A lysine, ringed by serine, glutamine and tyrosine side chains, puts a positive charge at the heart of this site. The target is an HTH luxR-type domain-containing protein from Flavobacteriales, possibly just one domain of it.

Target sequence: MGLIKDKENVIKQKNLERDKLKQKLNVAFDEVISLAKENDASFLIRFQEVYPKVCEKLLEVNPKLVNTELSLCAMIWLNFSSKNIAQYTHVQPKTVQTKKYRLRKKLDLPEGTNLYVWIKNL

Starting design, a 75-residue minibinder: SRRAELLLQLELAQDKYDSLMFVYGQMLKQTAKDLKKTGDKKEAARKAKETRAKMAQTTKDHKATAKSIRDKLAQ

Predicted starting complex, target first:
Amino acid sequence: MGLIKDKENVIKQKNLERDKLKQKLNVAFDEVISLAKENDASFLIRFQEVYPKVCEKLLEVNPKLVNTELSLCAMIWLNFSSKNIAQYTHVQPKTVQTKKYRLRKKLDLPEGTNLYVWIKNL
Amino acid sequence: SRRAELLLQLELAQDKYDSLMFVYGQMLKQTAKDLKKTGDKKEAARKAKETRAKMAQTTKDHKATAKSIRDKLAQ
Repeated sequence: MGLIKDKENVIKQKNLERDKLKQKLNVAFDEVISLAKENDASFLIRFQEVYPKVCEKLLEVNPKLVNTELSLCAMIWLNFSSKNIAQYTHVQPKTVQTKKYRLRKKLDLPEGTNLYVWIKNL
Repeated sequence: SRRAELLLQLELAQDKYDSLMFVYGQMLKQTAKDLKKTGDKKEAARKAKETRAKMAQTTKDHKATAKSIRDKLAQ
């Protein structure tokens, strides 16, 4: 009886810690989303702080990727459409399509590759 | 919500279609540039035919995907 109660208390404590970590991650995600929508200059830096492996893996594929290209990859990773990206960055959707095409070439991707799936699976 | 998720899926499907059609358009432009450089009309015709076939298949696949999502939205 006492041993079972001790295990129940440990499980409750671990569940509380897990819930607090989930809340912190949700707040960080919302902040990154808001920075992207505002076209905020700190977007890429904050994205790399919250999701460091994404840009690390991108730079392993091509170390010459520059910040504007990494920022585009970050927005793709967040599932923003070309229409959303164009709206947030104040360019035409065709401009975003041109940037995606150039990104495909820099990443050496075949013409039929789903860029969104490829980036999400890094 | 399920409706919001389906609307996002439809928007991303349309964006994927636009992106692939842009890629194929750039491939046709490159084929034309290569023709000017090499003069190889048979190779340019072959490459353009392949690209247009991919465009046709991509359009067919997109129509099927978009219809499936729109049918779910109508339920």

All structures here, and all verdicts on whether binding rises, falls or holds, come from computation rather than measurement.

That lysine is the target's Lys100. At the start it forms a salt bridge with Asp15 on the binder's first helix, which makes nearly all the contacts. Edits are always to the binder, on that helix unless noted, and every residue numbered 79 or higher belongs to the target.

## Mutant 1

Problem: How does Glu11Gln/Leu20Met/Phe22Gln compare with the starting design?

Solution: Computed binding goes down sharply. In the starting design, Glu11 hydrogen-bonds to Ser81, Leu20 rests on Gly112, and Phe22 lies against Gln97, Thr98 and Tyr101. The mutant cannot be placed reliably on the target. Trading an aromatic ring for a polar amide may be costly, but the edits cannot be separated.

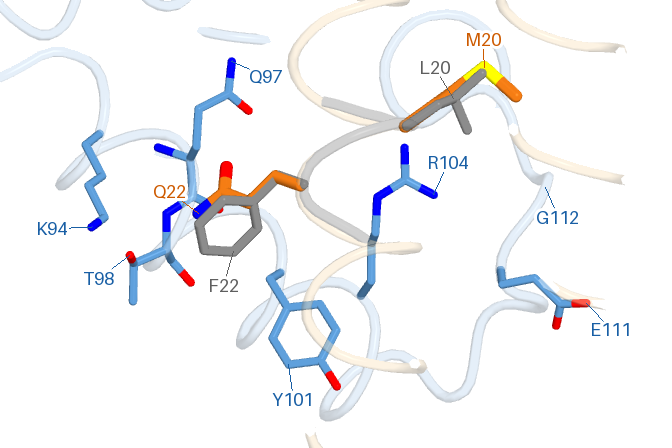
Phe22Gln and Leu20Met are overlaid on the earlier pose, with old side chains gray, new ones orange, and target residues including Tyr101 and Gly112 blue. Dashes in these pictures mark polar contacts in a single prediction; only those that persist from model to model count as bonds in the text.

## Mutant 2

Problem: What follows from Glu11Tyr/Val23Ala/Lys54Arg, whose last edit is on the second helix?

Solution: The mutant is predicted to bind far more weakly, and its position is uncertain. Originally Glu11 meets Ser81, Val23 touches Tyr101, Arg104 and Glu111, and Lys54 pairs with Glu111. Arginine keeps the charge, so the bulky tyrosine or undersized alanine seems the likelier cause.

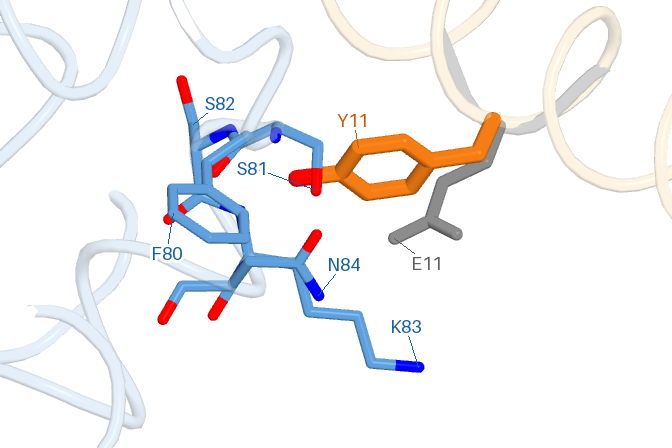
Glu11Tyr is overlaid on the earlier pose near the target's Ser81 and Asn84.

## Mutant 3

Problem: What do the larger side chains of Ser19Arg/Leu20Phe/Phe22Trp do?

Solution: They are predicted to be very harmful, and no dependable complex emerges. Ser19 originally hydrogen-bonds to Gln97, and arginine there would bring positive charge near Lys100. The bigger groups at 20 and 22 may also crowd Gly112 and Tyr101.

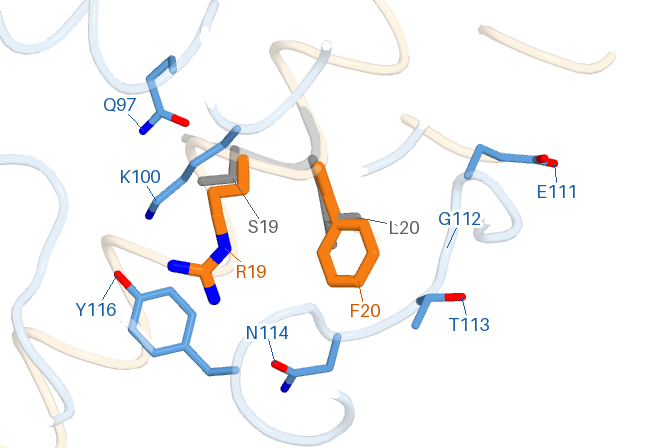
Ser19Arg and Leu20Phe appear on the earlier pose with the target's Gln97, Lys100 and Gly112.

## Mutant 4

Problem: How does Leu8Asp/Phe22Ile/Val23Leu fare?

Solution: It is expected to be a much weaker binder, with no trustworthy placement. Leu8 only grazes Asn79 at the start, whereas Phe22 and Val23 both lean on Tyr101. Their replacements are still hydrophobic, which hints that shape matters here too.

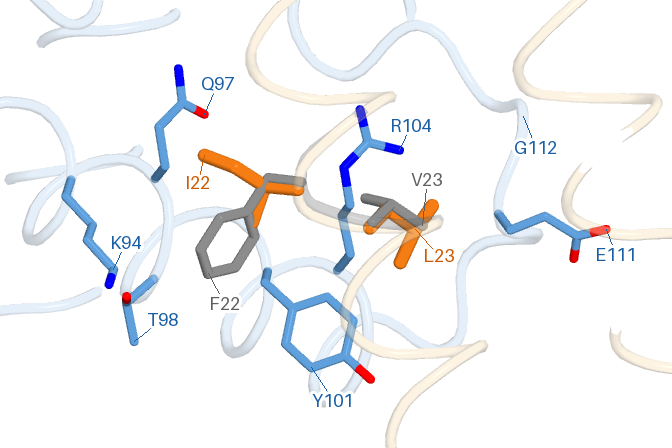
Val23Leu and Phe22Ile are set on the earlier pose beside the target's Thr98, Tyr101 and Arg104.

## Mutant 5

Problem: Does Leu8His/Asp15Glu/Lys54Asn shift computed binding?

Solution: It goes down steeply, and the pose is unresolved. Besides pairing with Lys100, the original Asp15 hydrogen-bonds to Gln97, Tyr116, and both the side chain and backbone of Ser82. Glutamate's extra carbon could misalign that network. Asparagine also lacks the charge that Lys54 offers Glu111.

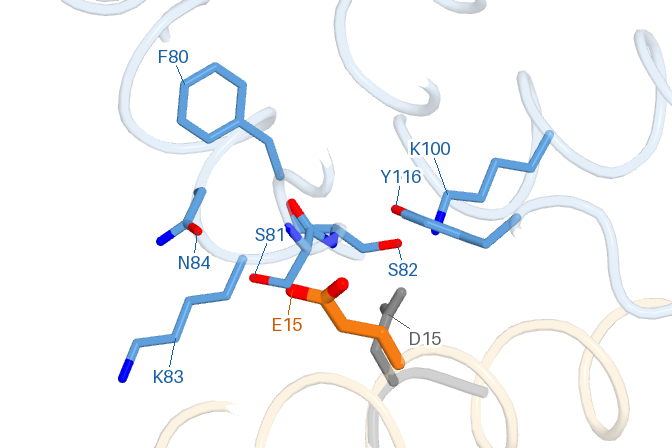
Asp15Glu is laid on the earlier pose among the target's Ser82, Lys100 and Tyr116.

## Mutant 6

Problem: What is the effect of Glu11Asp/Leu12Pro/Asp18Gln?

Solution: The set is predicted to be strongly deleterious, so the starting design remains the running best. There, Glu11 and Leu12 sit against Ser81, while Asp18 just brushes Gln97. The mutant has no reliable pose, plausibly because proline distorts the helix one turn before Asp15.

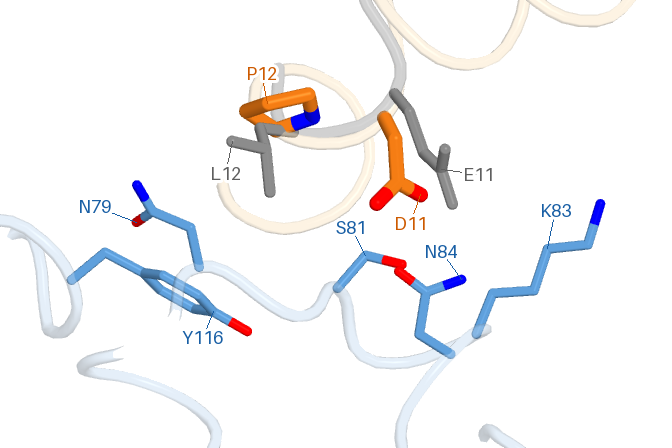
Glu11Asp and Leu12Pro are overlaid on the earlier pose near the target's Asn79, Ser81 and Tyr116.

## Mutant 7

Problem: What comes of Arg3Glu/Ser19Asp/Lys60Ala, whose last edit is on the second helix?

Solution: Computed binding goes up, and all three edits enter the running best. Where Ser19 bonded to Gln97, Asp19 forms a salt bridge with Lys100. Positions 3 and 60 make no lasting target contact, so this charge pair is the likeliest cause. The gain comes despite losing Asp15's bond to Gln97 and Lys54's bridge to Glu111.

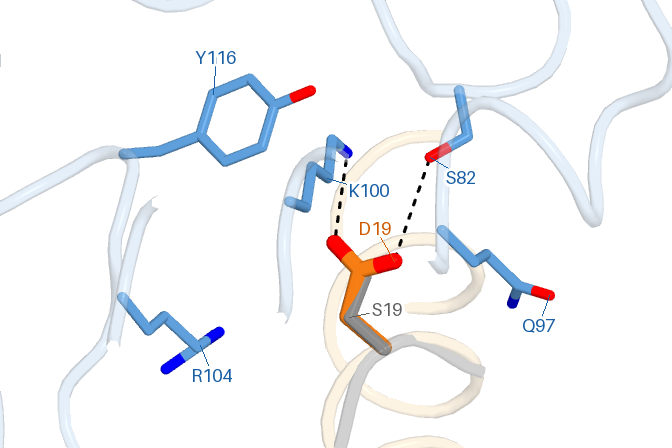
Ser19Asp is shown with the target's Gln97, Lys100 and Arg104.

## Mutant 8

Problem: How does Lys16His/Gln26Glu/Leu35Ala compare with the running best?

Solution: It is predicted to bind far more tightly, and all three edits are carried forward. Position 16 still touches Asn114, 26 still touches Tyr101, and 35 has no steady partner. Elsewhere Leu8 settles against Asn79, Leu12 against Tyr116 and Lys54 against Glu111, while Val23 leaves Arg104 and Glu111. The helix may be seated better, though the edited residues' own contacts do not explain the gain.

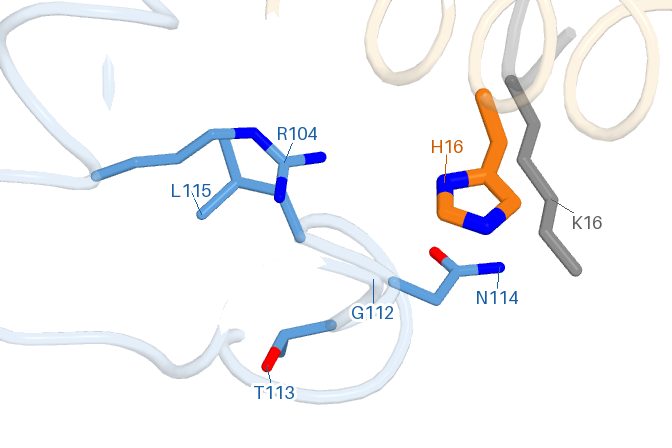
Lys16His is shown near the target's Thr113, Asn114 and Leu115.

## Mutant 9

Problem: What does Glu26Lys/Thr38Asn/Ala56Lys do, with its last edit on the second helix?

Solution: It is predicted to be roughly neutral and is not kept. Lys26 lies against Tyr101 as glutamate did, positions 38 and 56 have no steady target contact, and Leu8 slips off Asn79. Tolerance of this reversal suggests that negative charge at 26 is not what drives mutant 8's gain.

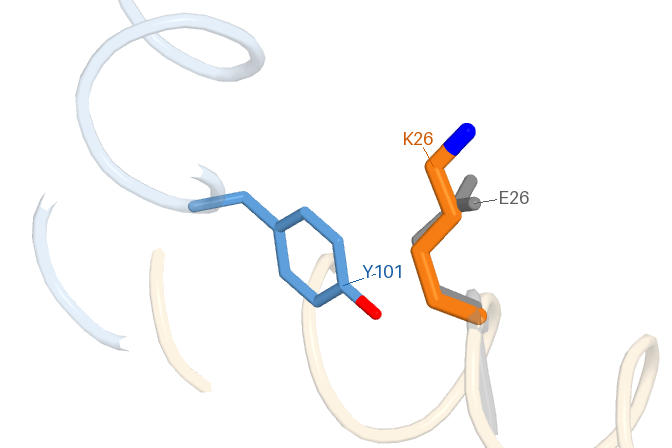
Glu26Lys is shown beside the target's Tyr101.

## Mutant 10

Problem: Where does Glu11Arg/Asp19Ala/Phe22Met leave the design?

Solution: Computed binding falls a long way, with no credible pose. Alanine cannot keep Asp19's bridge to Lys100, and methionine lacks the flat ring that spans Lys94, Gln97, Thr98 and Tyr101. Either loss could matter, as could arginine beside Ser81.

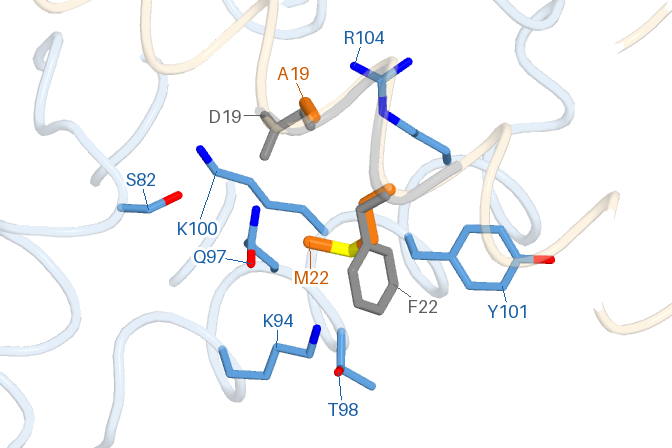
Phe22Met and Asp19Ala appear on the earlier pose with the target's Lys100 and Tyr101.

## Mutant 11

Problem: How does the design respond to Glu11Lys/Tyr24Leu/Glu26Tyr?

Solution: A far weaker binder is expected. In the running best these positions touch Ser81, Glu111 and Tyr101, respectively. Lysine may suit this lysine-rich site poorly, but without a reliable pose the cause stays open.

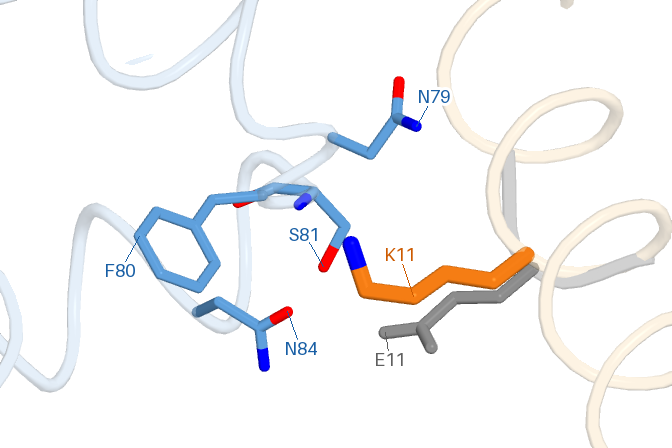
Glu11Lys is set on the earlier pose near the target's Ser81 and Asn84.

## Mutant 12

Problem: What happens with Leu12Gln/His16Tyr/Asp18Thr?

Solution: Much weaker binding is predicted. Leu12 nestles against Asn79, Ser81 and Tyr116, whereas Gln12 merely skims Asn79. Tyr16 stays on Asn114, and Thr18 loses a backbone hydrogen bond with Gln97. Leu8, Glu11 and Asp15 also shed packing, although Asp19 and Val23 gain contacts. Leucine's hydrophobic bulk may steady this end of the interface.

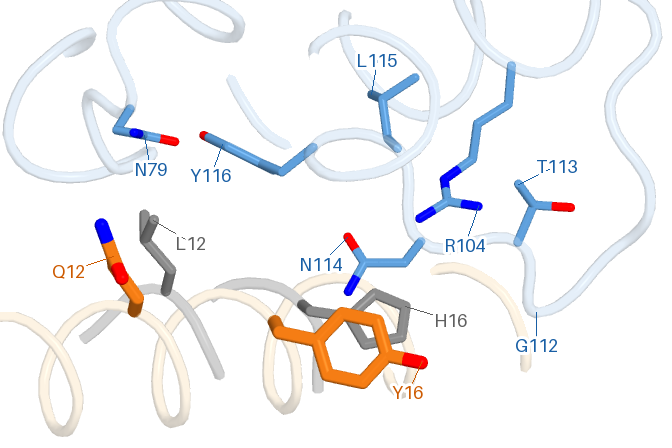
His16Tyr and Leu12Gln are shown with the target's Asn79, Asn114 and Tyr116.

## Mutant 13

Problem: What is the result of Leu12Asn/Asp19Leu/Val23Met?

Solution: These edits are predicted to be severely harmful. Asn12 keeps only a faint touch on Asn79, while Met23 stays against Tyr101. Leu19 reaches Gln97, Lys100, Arg104 and Leu115 but forms no salt bridge. Its wider contact apparently cannot offset the losses, which extend to Leu8, Asp15 and Asp18.

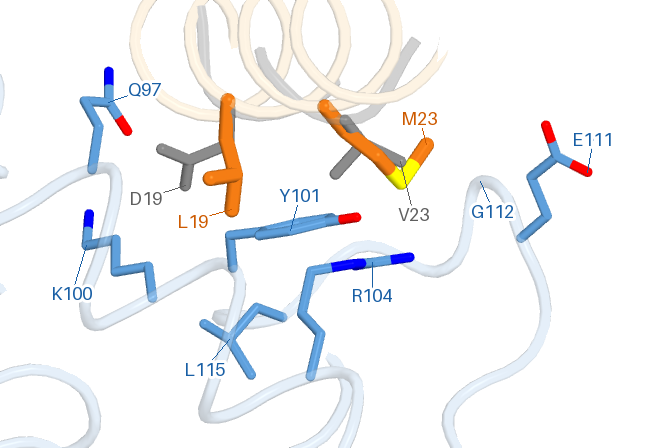
Asp19Leu and Val23Met are shown with the target's Lys100, Tyr101 and Arg104.

## Mutant 14

Problem: How does Asp19Glu/Phe22Gln/Met27His perform?

Solution: Computed binding goes down greatly. Glu19 bridges to Arg104 as well as Lys100, and His27 adds a hydrogen bond to Glu111, which methionine only touched. However, Gln22 keeps just Tyr101 of the ring's partners, and Asp15 loses its bond to Tyr116. The new polar contacts seem to be worth less than those they displace.

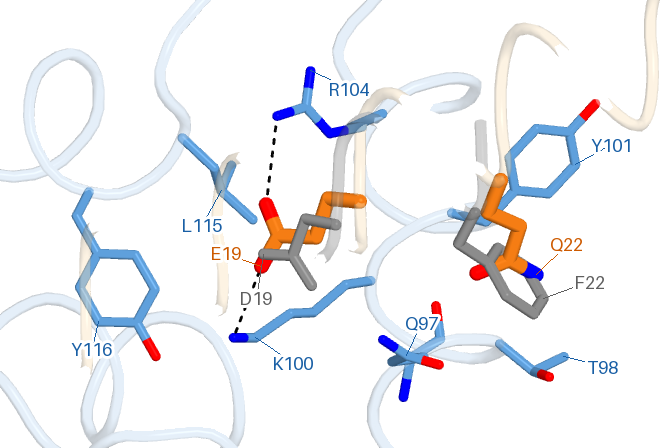
Asp19Glu and Phe22Gln are shown among the target's Lys100, Tyr101 and Arg104.

## Mutant 15

Problem: What does Glu11Asn/His16Asn/Asp18Thr do to computed binding?

Solution: It stays about level, and the running best stands. Asn11 gives up the hydrogen bond to Ser81, Thr18 scarcely reaches Gln97, Asn16 stays on Asn114, and Val23 regains Arg104. The bonds at 11 and 18 therefore look dispensable. Since Asp18Thr also appears in mutant 12, that loss more likely comes from Leu12Gln or His16Tyr.

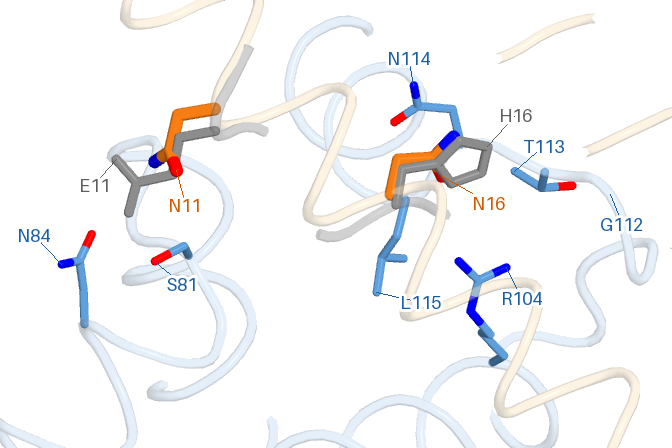
His16Asn and Glu11Asn are shown with the target's Ser81 and Asn114.

## Mutant 16

Problem: What follows from His16Phe/Phe22Gln/Glu26Arg?

Solution: The mutant is predicted to bind much more weakly and cannot be positioned with confidence. In the running best, His16 touches Asn114, and Phe22 and Glu26 share Tyr101. Because position 26 accepts lysine, losing the ring at 22 or adding bulk at 16 is more suspect than the new charge.

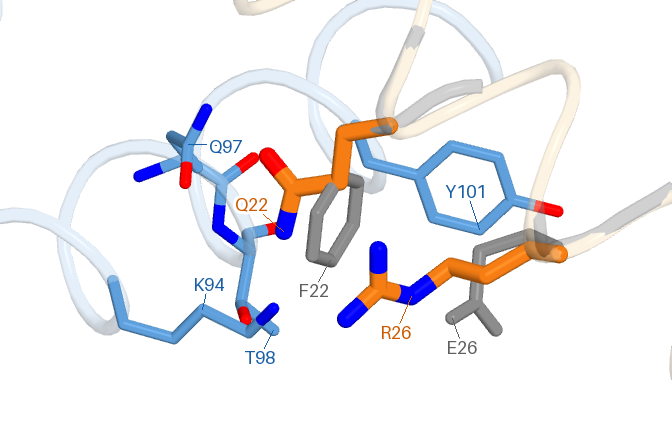
Phe22Gln and Glu26Arg are overlaid on the earlier pose near the target's Thr98 and Tyr101.

## The overall best

Mutant 8 is the best design, carrying Arg3Glu/Lys16His/Ser19Asp/Gln26Glu/Leu35Ala/Lys60Ala. It is predicted to bind far more tightly than the start, through a confidently modelled interface.

Final sequence: SREAELLLQLELAQDHYDDLMFVYGEMLKQTAKDAKKTGDKKEAARKAKETRAKMAQTTADHKATAKSIRDKLAQ

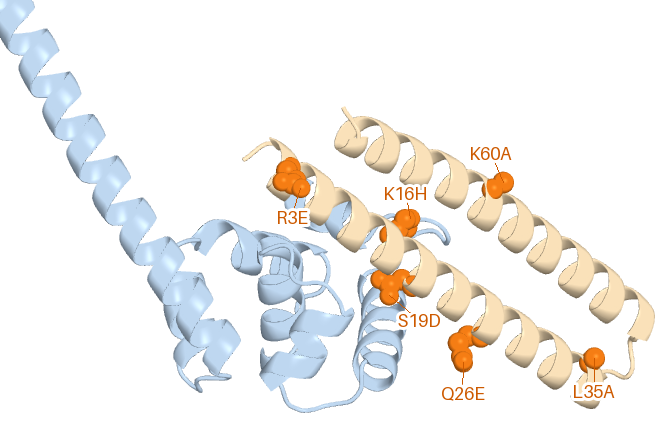
The final complex shows the target in pale blue and the binder in pale orange, with side chains that differ from the start as orange spheres.

## What the target wants

The predictions favor a helix that presents two short acidic side chains, Asp15 and Asp19, to the target's Lys100, with Asp15 also bonding to Ser82 and Tyr116. They favor hydrophobic packing on either side: Leu12 against Asn79, Ser81 and Tyr116, and Phe22 across Lys94, Gln97, Thr98 and Tyr101. Leu8, Leu20 and Val23 extend that surface, while Tyr24, Met27 and a salt-bridging Lys54 gather around Glu111.

There appears to be room for asparagine at binder positions 11 and 16, threonine at 18, and lysine at 26. The predictions argue against replacing Phe22, putting proline or polar residues at 12, resizing Val23, or lengthening either key aspartate to glutamate. Each of these lessons is an inference, because every mutant carries several edits.